# Shaping a minibinder against a bacterial STAS/SEC14 domain protein

The binder covers a largely hydrophobic surface of a bacterial STAS/SEC14 domain-containing protein, formed by helices, loops and nearby strands. It has 67 residues in three helices, with the second lying along this surface.

Target sequence: MANRIFLNQDNIVEAVIEGEQTYMTFDNLTMDAQALLVQLQKEGKPRLGLIDITNQKNFTADTNRAAMQILESLNYDKVAIFGAKTLLTEVTKAIILAMGKTNNTKIFPDRDSAVAWLKSTE

Starting binder: SSEDERIRELRRRLKRAVRRTDESPEEILSIFFNVLFIVFFFFGDSTSERTRKVADVLAEVAEEAAR

Folding the sequences together gives this model.
């Protein structure tokens, strides 16, 4: 299975993360996301991200560390995440809080609630 | 400092989550490593002290859960 990233009908950068991730998949995802965010910025539109991790396969710390050396910060205005099971949800919430990103990054139980929040002005 | 309190609160929340779960040690490790992806890919300033401290606490709690 392969990742998919696209600008959906609501002008949200939607990323579907599927299967095992490698340096190459992270690099490709980052490049594609950055191109879409630049497009939104040029059009004067908010840079909204919707991240579906329902089918994300677990991967090792070594893969994560190596990927971080390649990846650069993506410039989202708001990011919503959904599809995580209970433990991953709690861990992700704790990380968002620790990073000081609670105002512009949130995790949701389903896609519809994530999209509603992304479209809100809060 | 407020940074140290933020990291202490993170550690507390992670340990609570691990104690409440019925997932196997292998699944707990896998989940914590998936979160490193989220932290660095979507928030990523891999050079920031906060990012490094968060990653260190994740590794600490995951390693303890695997013992």
């Amino acid at each position: 299975m392969a990742n998919r990233i696209f600008l959906n009908q609501d002008n949200i950068v939607e990323a579907v993360i599927e299967g095992e991730q490698t340096y190459m998949t992270f690099d490709n995802l980052t490049m594609d996301a950055q191109a879409l965010l630049v497009q939104l910025q040029k059009e004067g539109k908010p840079r909204l991200g919707l991240i579906d991790i329902t089918n994300q396969k677990n991967f090792t710390a070594d893969t994560n560390r190596a990927a971080m050396q390649i990846l650069e910060s993506l410039n989202y205005d708001k990011v919503a995440i959904f599809g995580a099971k209970t433990l991953l949800t709690e861990v992700t919430k704790a990380i968002i809080l620790a990073m000081g990103k609670t105002n512009n990054t949130k995790i949701f139980p389903d896609r519809d609630s994530a999209v509603a929040w992304l479209k809100s002005t809060e | 400092s407020s940074e140290d309190e933020r990291i202490r609160e993170l550690r507390r929340r992670l340990k609570r989550a691990v104690r409440r779960t019925d997932e196997s040690p292998e699944e707990i490790l896998s989940i914590f490593f998936n979160v490193l992806f989220i932290v660095f890919f979507f928030f990523g300033d891999s050079t920031s002290e906060r990012t490094r401290k968060v990653a260190d606490v994740l590794a600490e709690v995951a390693e303890e859960a695997a013992r």

All structures and binding effects here come from computation, not from measurement. Each variant places substitutions in the binder and is compared with the best design so far.

## 1. V54I

What does V54I do in the third helix?

Computed binding stays about level. Isoleucine keeps valine's contacts with target I95 and M99 and also reaches A98, but the extra carbon brings no clear benefit. Valine stays.

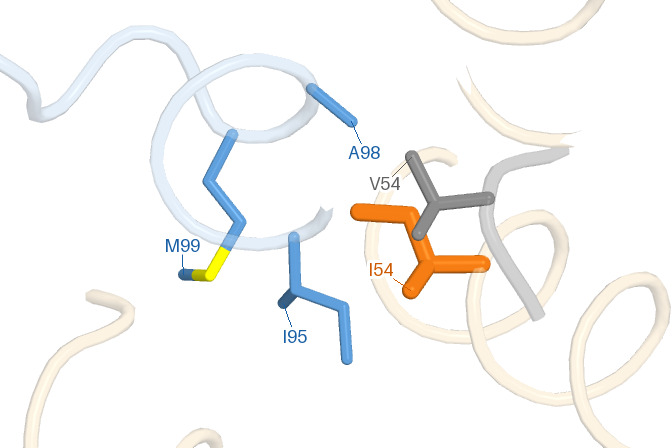
V54I beside target I95, A98 and M99, with the old side chain gray, the new one orange and target residues blue. Only one of the repeated predictions is pictured each time, with dashes for its possible hydrogen bonds; the description keeps to bonds found in a majority of the models.

## 2. F42D

How does F42D, late in the second helix, fare?

Computed binding goes down. Phenylalanine rests against target I51, whereas the aspartate variant cannot be placed reliably. Burying a charge in this nonpolar spot is probably costly, and F42 remains.

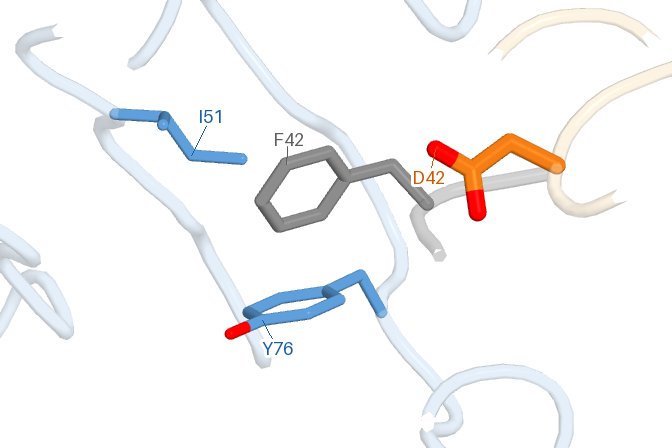
F42D with target I51 and Y76.

## 3. T21N + F32L

What follows from T21N, in the first loop, with F32L, in the second helix?

The predicted effect is negative, and the pair is dropped. Binder positions 21 and 32 still touch target L87 and V91 respectively, and binder R20 gains a salt bridge to target E90. These contacts do not explain the decline.

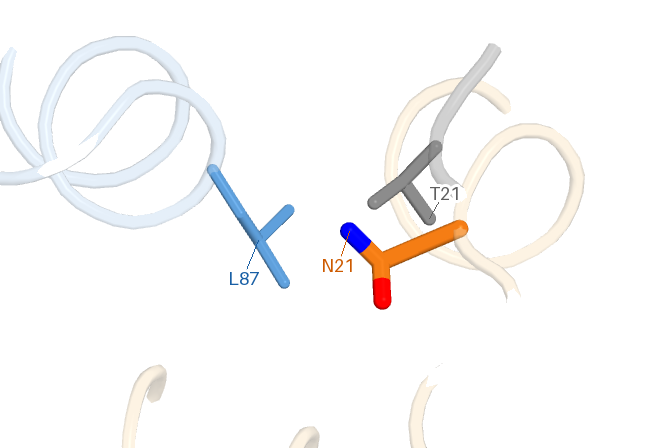
T21N next to target L87.

## 4. F37T

What happens with F37T, midway along the second helix?

Computed binding hardly moves. The ring touches target F26 and F59; threonine keeps F26 and hydrogen-bonds to target N64. The polar contact may offset the lost bulk, but the substitution is not adopted.

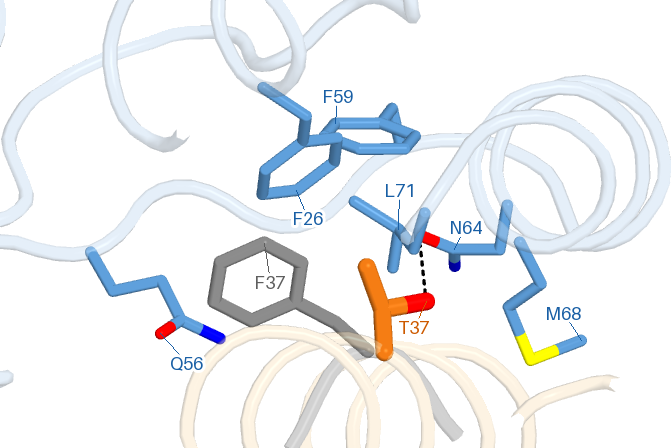
F37T among target F26, F59 and N64.

## 5. F43H

How does F43H, at the end of the second helix, affect binding?

The predicted effect is neutral, so it is set aside. The binder shifts, and histidine trades target I96 and M99 for V79, stays near K101 and hydrogen-bonds to T105. This position apparently does not require phenylalanine.

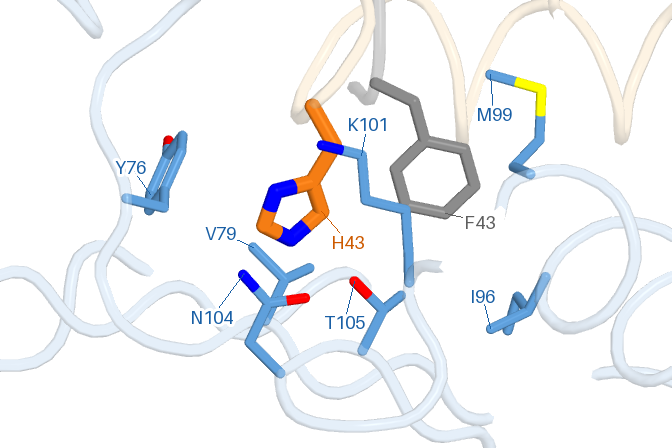
F43H with target V79, I96, M99, K101 and T105.

## 6. S30L + N34M

What comes of S30L + N34M, early in the second helix?

Computed binding drops, and neither is kept. Leucine touches target N58 as serine does. Methionine reaches target Q56, N58, F59 and L88 but loses asparagine's hydrogen bond to Q56. This loop may prefer polar partners, though the two effects cannot be separated.

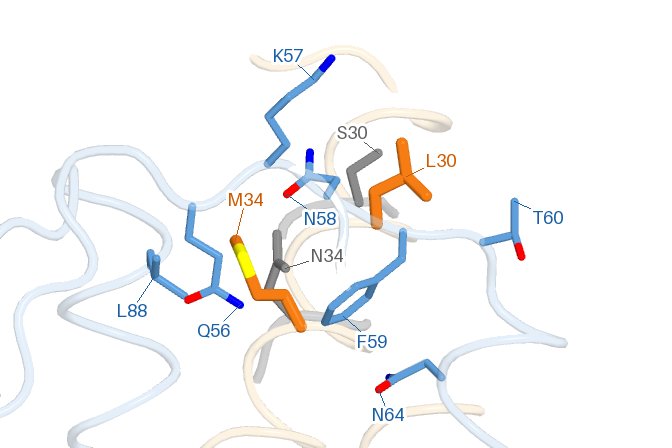
S30L + N34M along target Q56, N58, F59 and L88.

## 7. S46P

What does S46P do in the loop after the second helix?

Computed binding is essentially unchanged. Serine only grazes target M68, while proline settles against target L71. This peripheral contact seems to matter little, and serine stays.

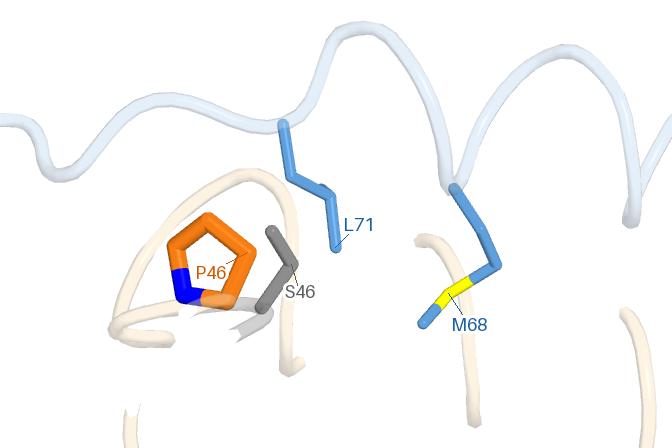
S46P near target M68 and L71.

## 8. N34T + F43A

How does the second helix respond to N34T + F43A?

Computed binding goes up, making this the best design so far. The binder shifts, and position 34 exchanges its hydrogen bond to target Q56 for one to the backbone of target F59. Alanine gives up target I96, M99 and K101 and sits against V79 and T105. Smaller side chains may let the helix seat better, but neither substitution can be credited alone.

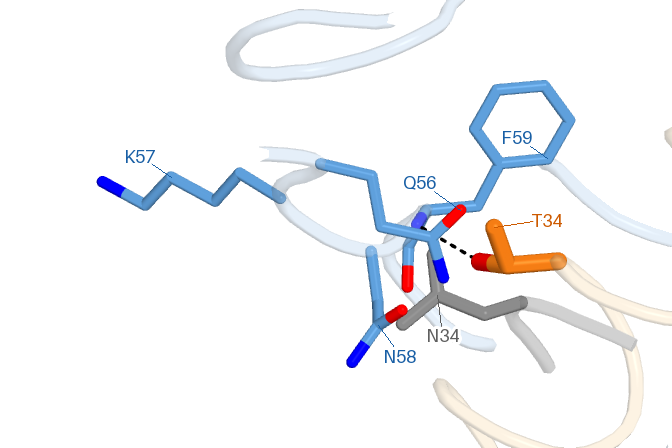
N34T beside target Q56, N58 and F59.

## 9. F33Y

What is the effect of F33Y in the second helix?

It is predicted to be negative, so F33 stays. Phenylalanine lies against target N64, but tyrosine only brushes F59 and R65. Binder T34 also loses its bond to the target F59 backbone, suggesting that the added hydroxyl unsettles the local fit.

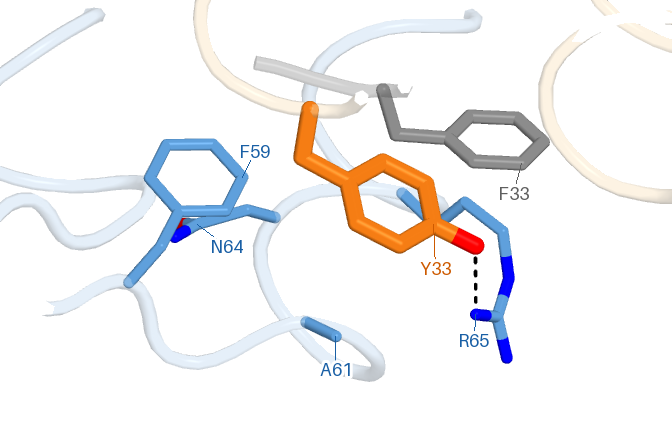
F33Y with target F59, N64 and R65.

## 10. L14P + F33L

What happens when L14P, in the first helix, accompanies F33L?

Computed binding falls sharply, and both are rejected. The original residues touch target V91 and N64 respectively; the variant has no dependable bound arrangement. Proline may break the first helix, although the lost ring could also contribute.

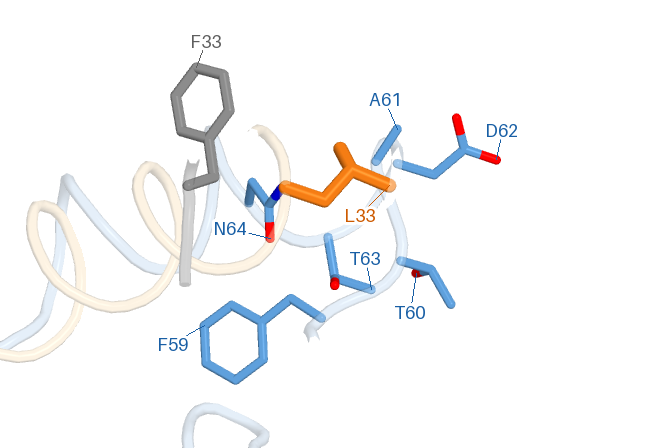
F33L near target F59, A61 and N64, with the variant overlaid on the earlier design's pose.

## 11. F42N

How does F42N fare in the second helix?

Computed binding goes down. Binder F42 now fills a pocket that includes target I17, I51, L74, Y76 and V79. Asparagine keeps Y76 and V79 and hydrogen-bonds to target N104 and T105, but leaves the deeper aliphatic residues. As with aspartate, a polar group seems a poor replacement for the ring, which is retained.

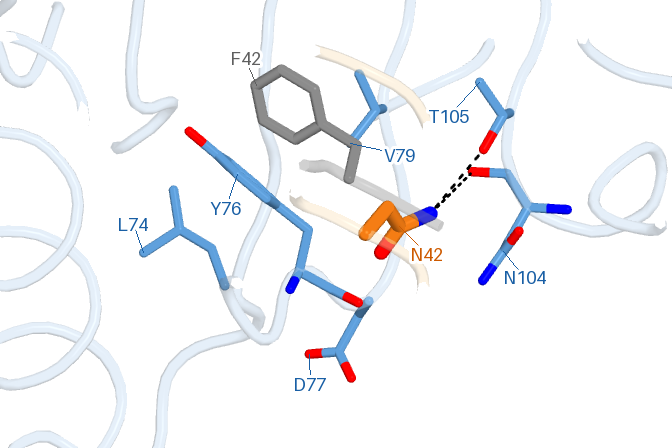
F42N with target Y76, V79, N104 and T105, the old binder overlaid on the new pose.

## 12. S30D + I38L

What do S30D + I38L do in the second helix?

Their predicted effect is positive, and the pair joins the best design so far. Serine touches target N58 and bonds to the F59 backbone; aspartate lies against F59 and T60 and bonds to the A61 backbone, plausibly capping a target helix. Binder position 38 moves from target F26 to I53 and Q56. Either change could supply the gain.

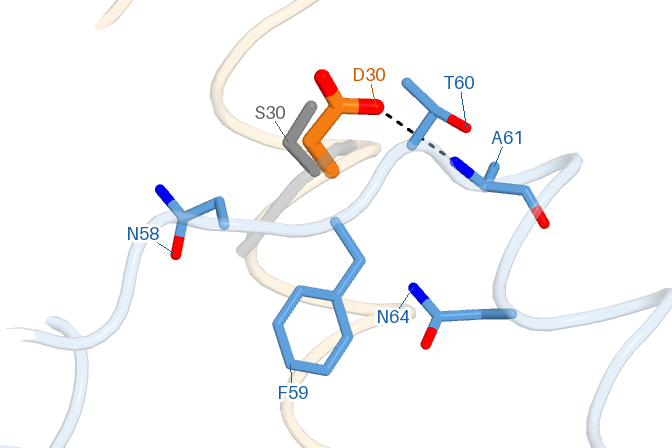
S30D beside target N58, F59, T60 and A61.

## 13. E9R

What follows from E9R in the first helix?

Computed binding drops steeply, so glutamate stays. It leans on target L97, whereas arginine finds no lasting partner. The charge reversal might disturb a helix already rich in arginine, but the contacts alone do not explain so large a loss.

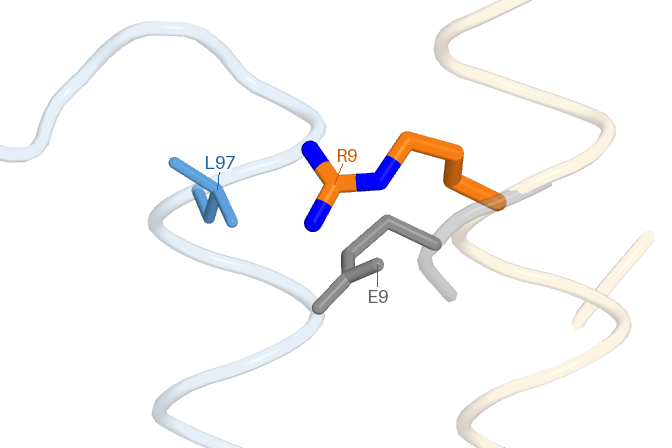
E9R near target L97.

## 14. V35G

How does V35G, in the middle of the second helix, turn out?

Computed binding goes up greatly, giving a new best design so far. Valine presses against target L88, V91, T92 and I95, while glycine makes only faint contact. However, binder I31 gains target L87 and L88, and binder T34 also reaches L88. Glycine usually destabilizes helices, but here removing the side chain may let the two proteins sit closer.

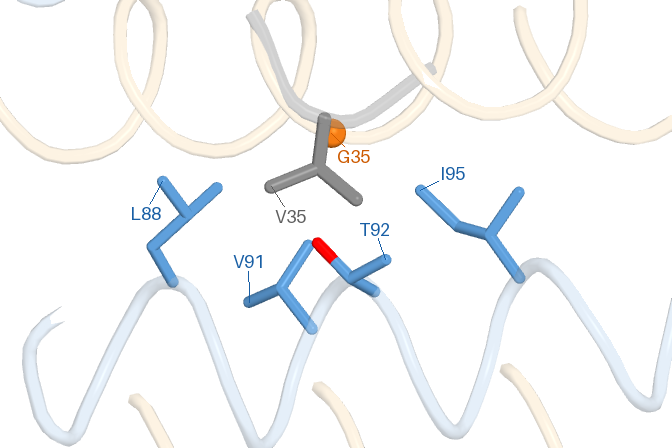
V35G facing target L88, V91, T92 and I95.

## 15. R50V

What does R50V do in the third helix?

Computed binding holds steady. Valine keeps contact with target M99 but loses arginine's hydrogen bond to its backbone, so that bond appears dispensable. R50 nevertheless stays.

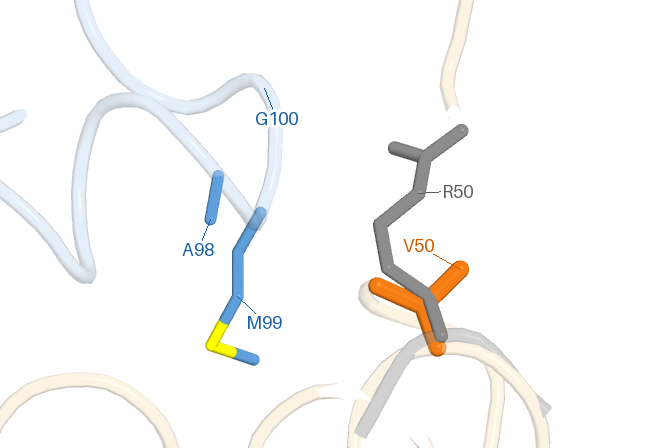
R50V by target A98, M99 and G100.

## 16. L14F + L36K

What comes of L14F, in the first helix, with L36K, in the second?

The predicted effect is strongly negative, and both are discarded. Phenylalanine extends leucine's contact with target V91 to A94 and I95, while lysine largely loses leucine's hold on target M68 and I95. A charge between these nonpolar residues is a likely cause, though the larger ring may also crowd the interface.

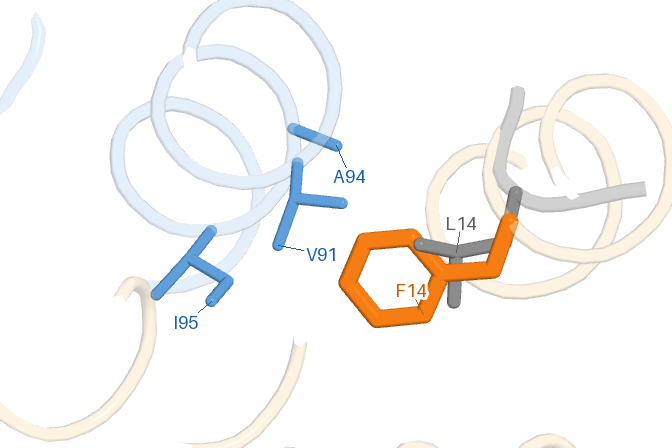
L14F against target V91, A94 and I95.

## 17. L10D + A43D

How do L10D and A43D, in the first and second helices, affect binding?

Computed binding goes down heavily, so neither is carried forward. Binder L10 covers target A94, I95 and A98; aspartate keeps A94 and reaches L97, but approaches the like-charged target E90. Binder D43 loses target T105 and forms a salt bridge with K101. Repulsion and lost hydrophobic contact may outweigh that bridge.

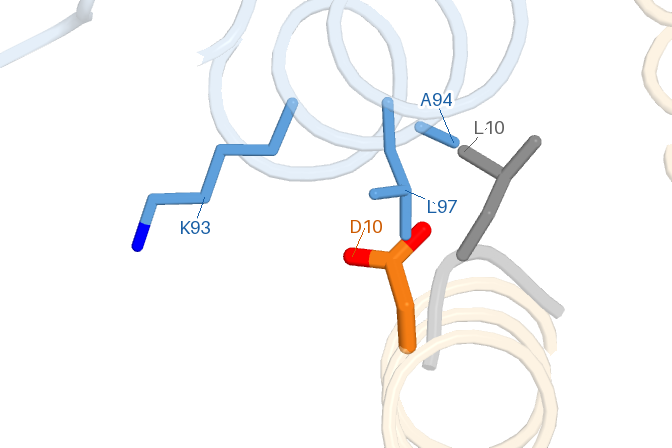
L10D near target K93, A94 and L97, with the old binder overlaid on the new pose.

## What this target wants

The best design overall is variant 14, carrying S30D + N34T + V35G + I38L + F43A. Its computed binding is far above that of the start, and its interface is predicted with confidence.

Final binder: SSEDERIRELRRRLKRAVRRTDESPEEILDIFFTGLFLVFFFAGDSTSERTRKVADVLAEVAEEAAR

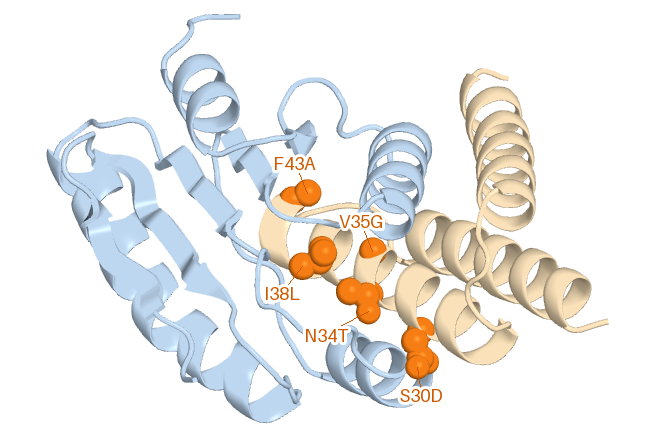
The final complex, with the target pale blue, the binder pale orange and side chains that differ from the start as orange spheres.

The predictions favor a mostly hydrophobic second helix, with binder F42 against target I51 and L74, F33 against target N64, and L36 against target M68 and I95. Binder L10 and L14 add nonpolar cover along the target helix bearing V91 and A98.

They also favor leaving room, most clearly with glycine at binder position 35. Short polar residues at 30 and 34 bond to the target backbone at A61 and F59. These, leucine at 38 and alanine at 43 are supported only in pairs. Binder positions 37, 46, 50 and 54 tolerate the alternatives tried.

The predictions argue against polar residues at binder position 42, tyrosine at 33 and arginine at 9. With less certainty, because each came in a pair, they also disfavor proline at 14 and charges at 10 or 36.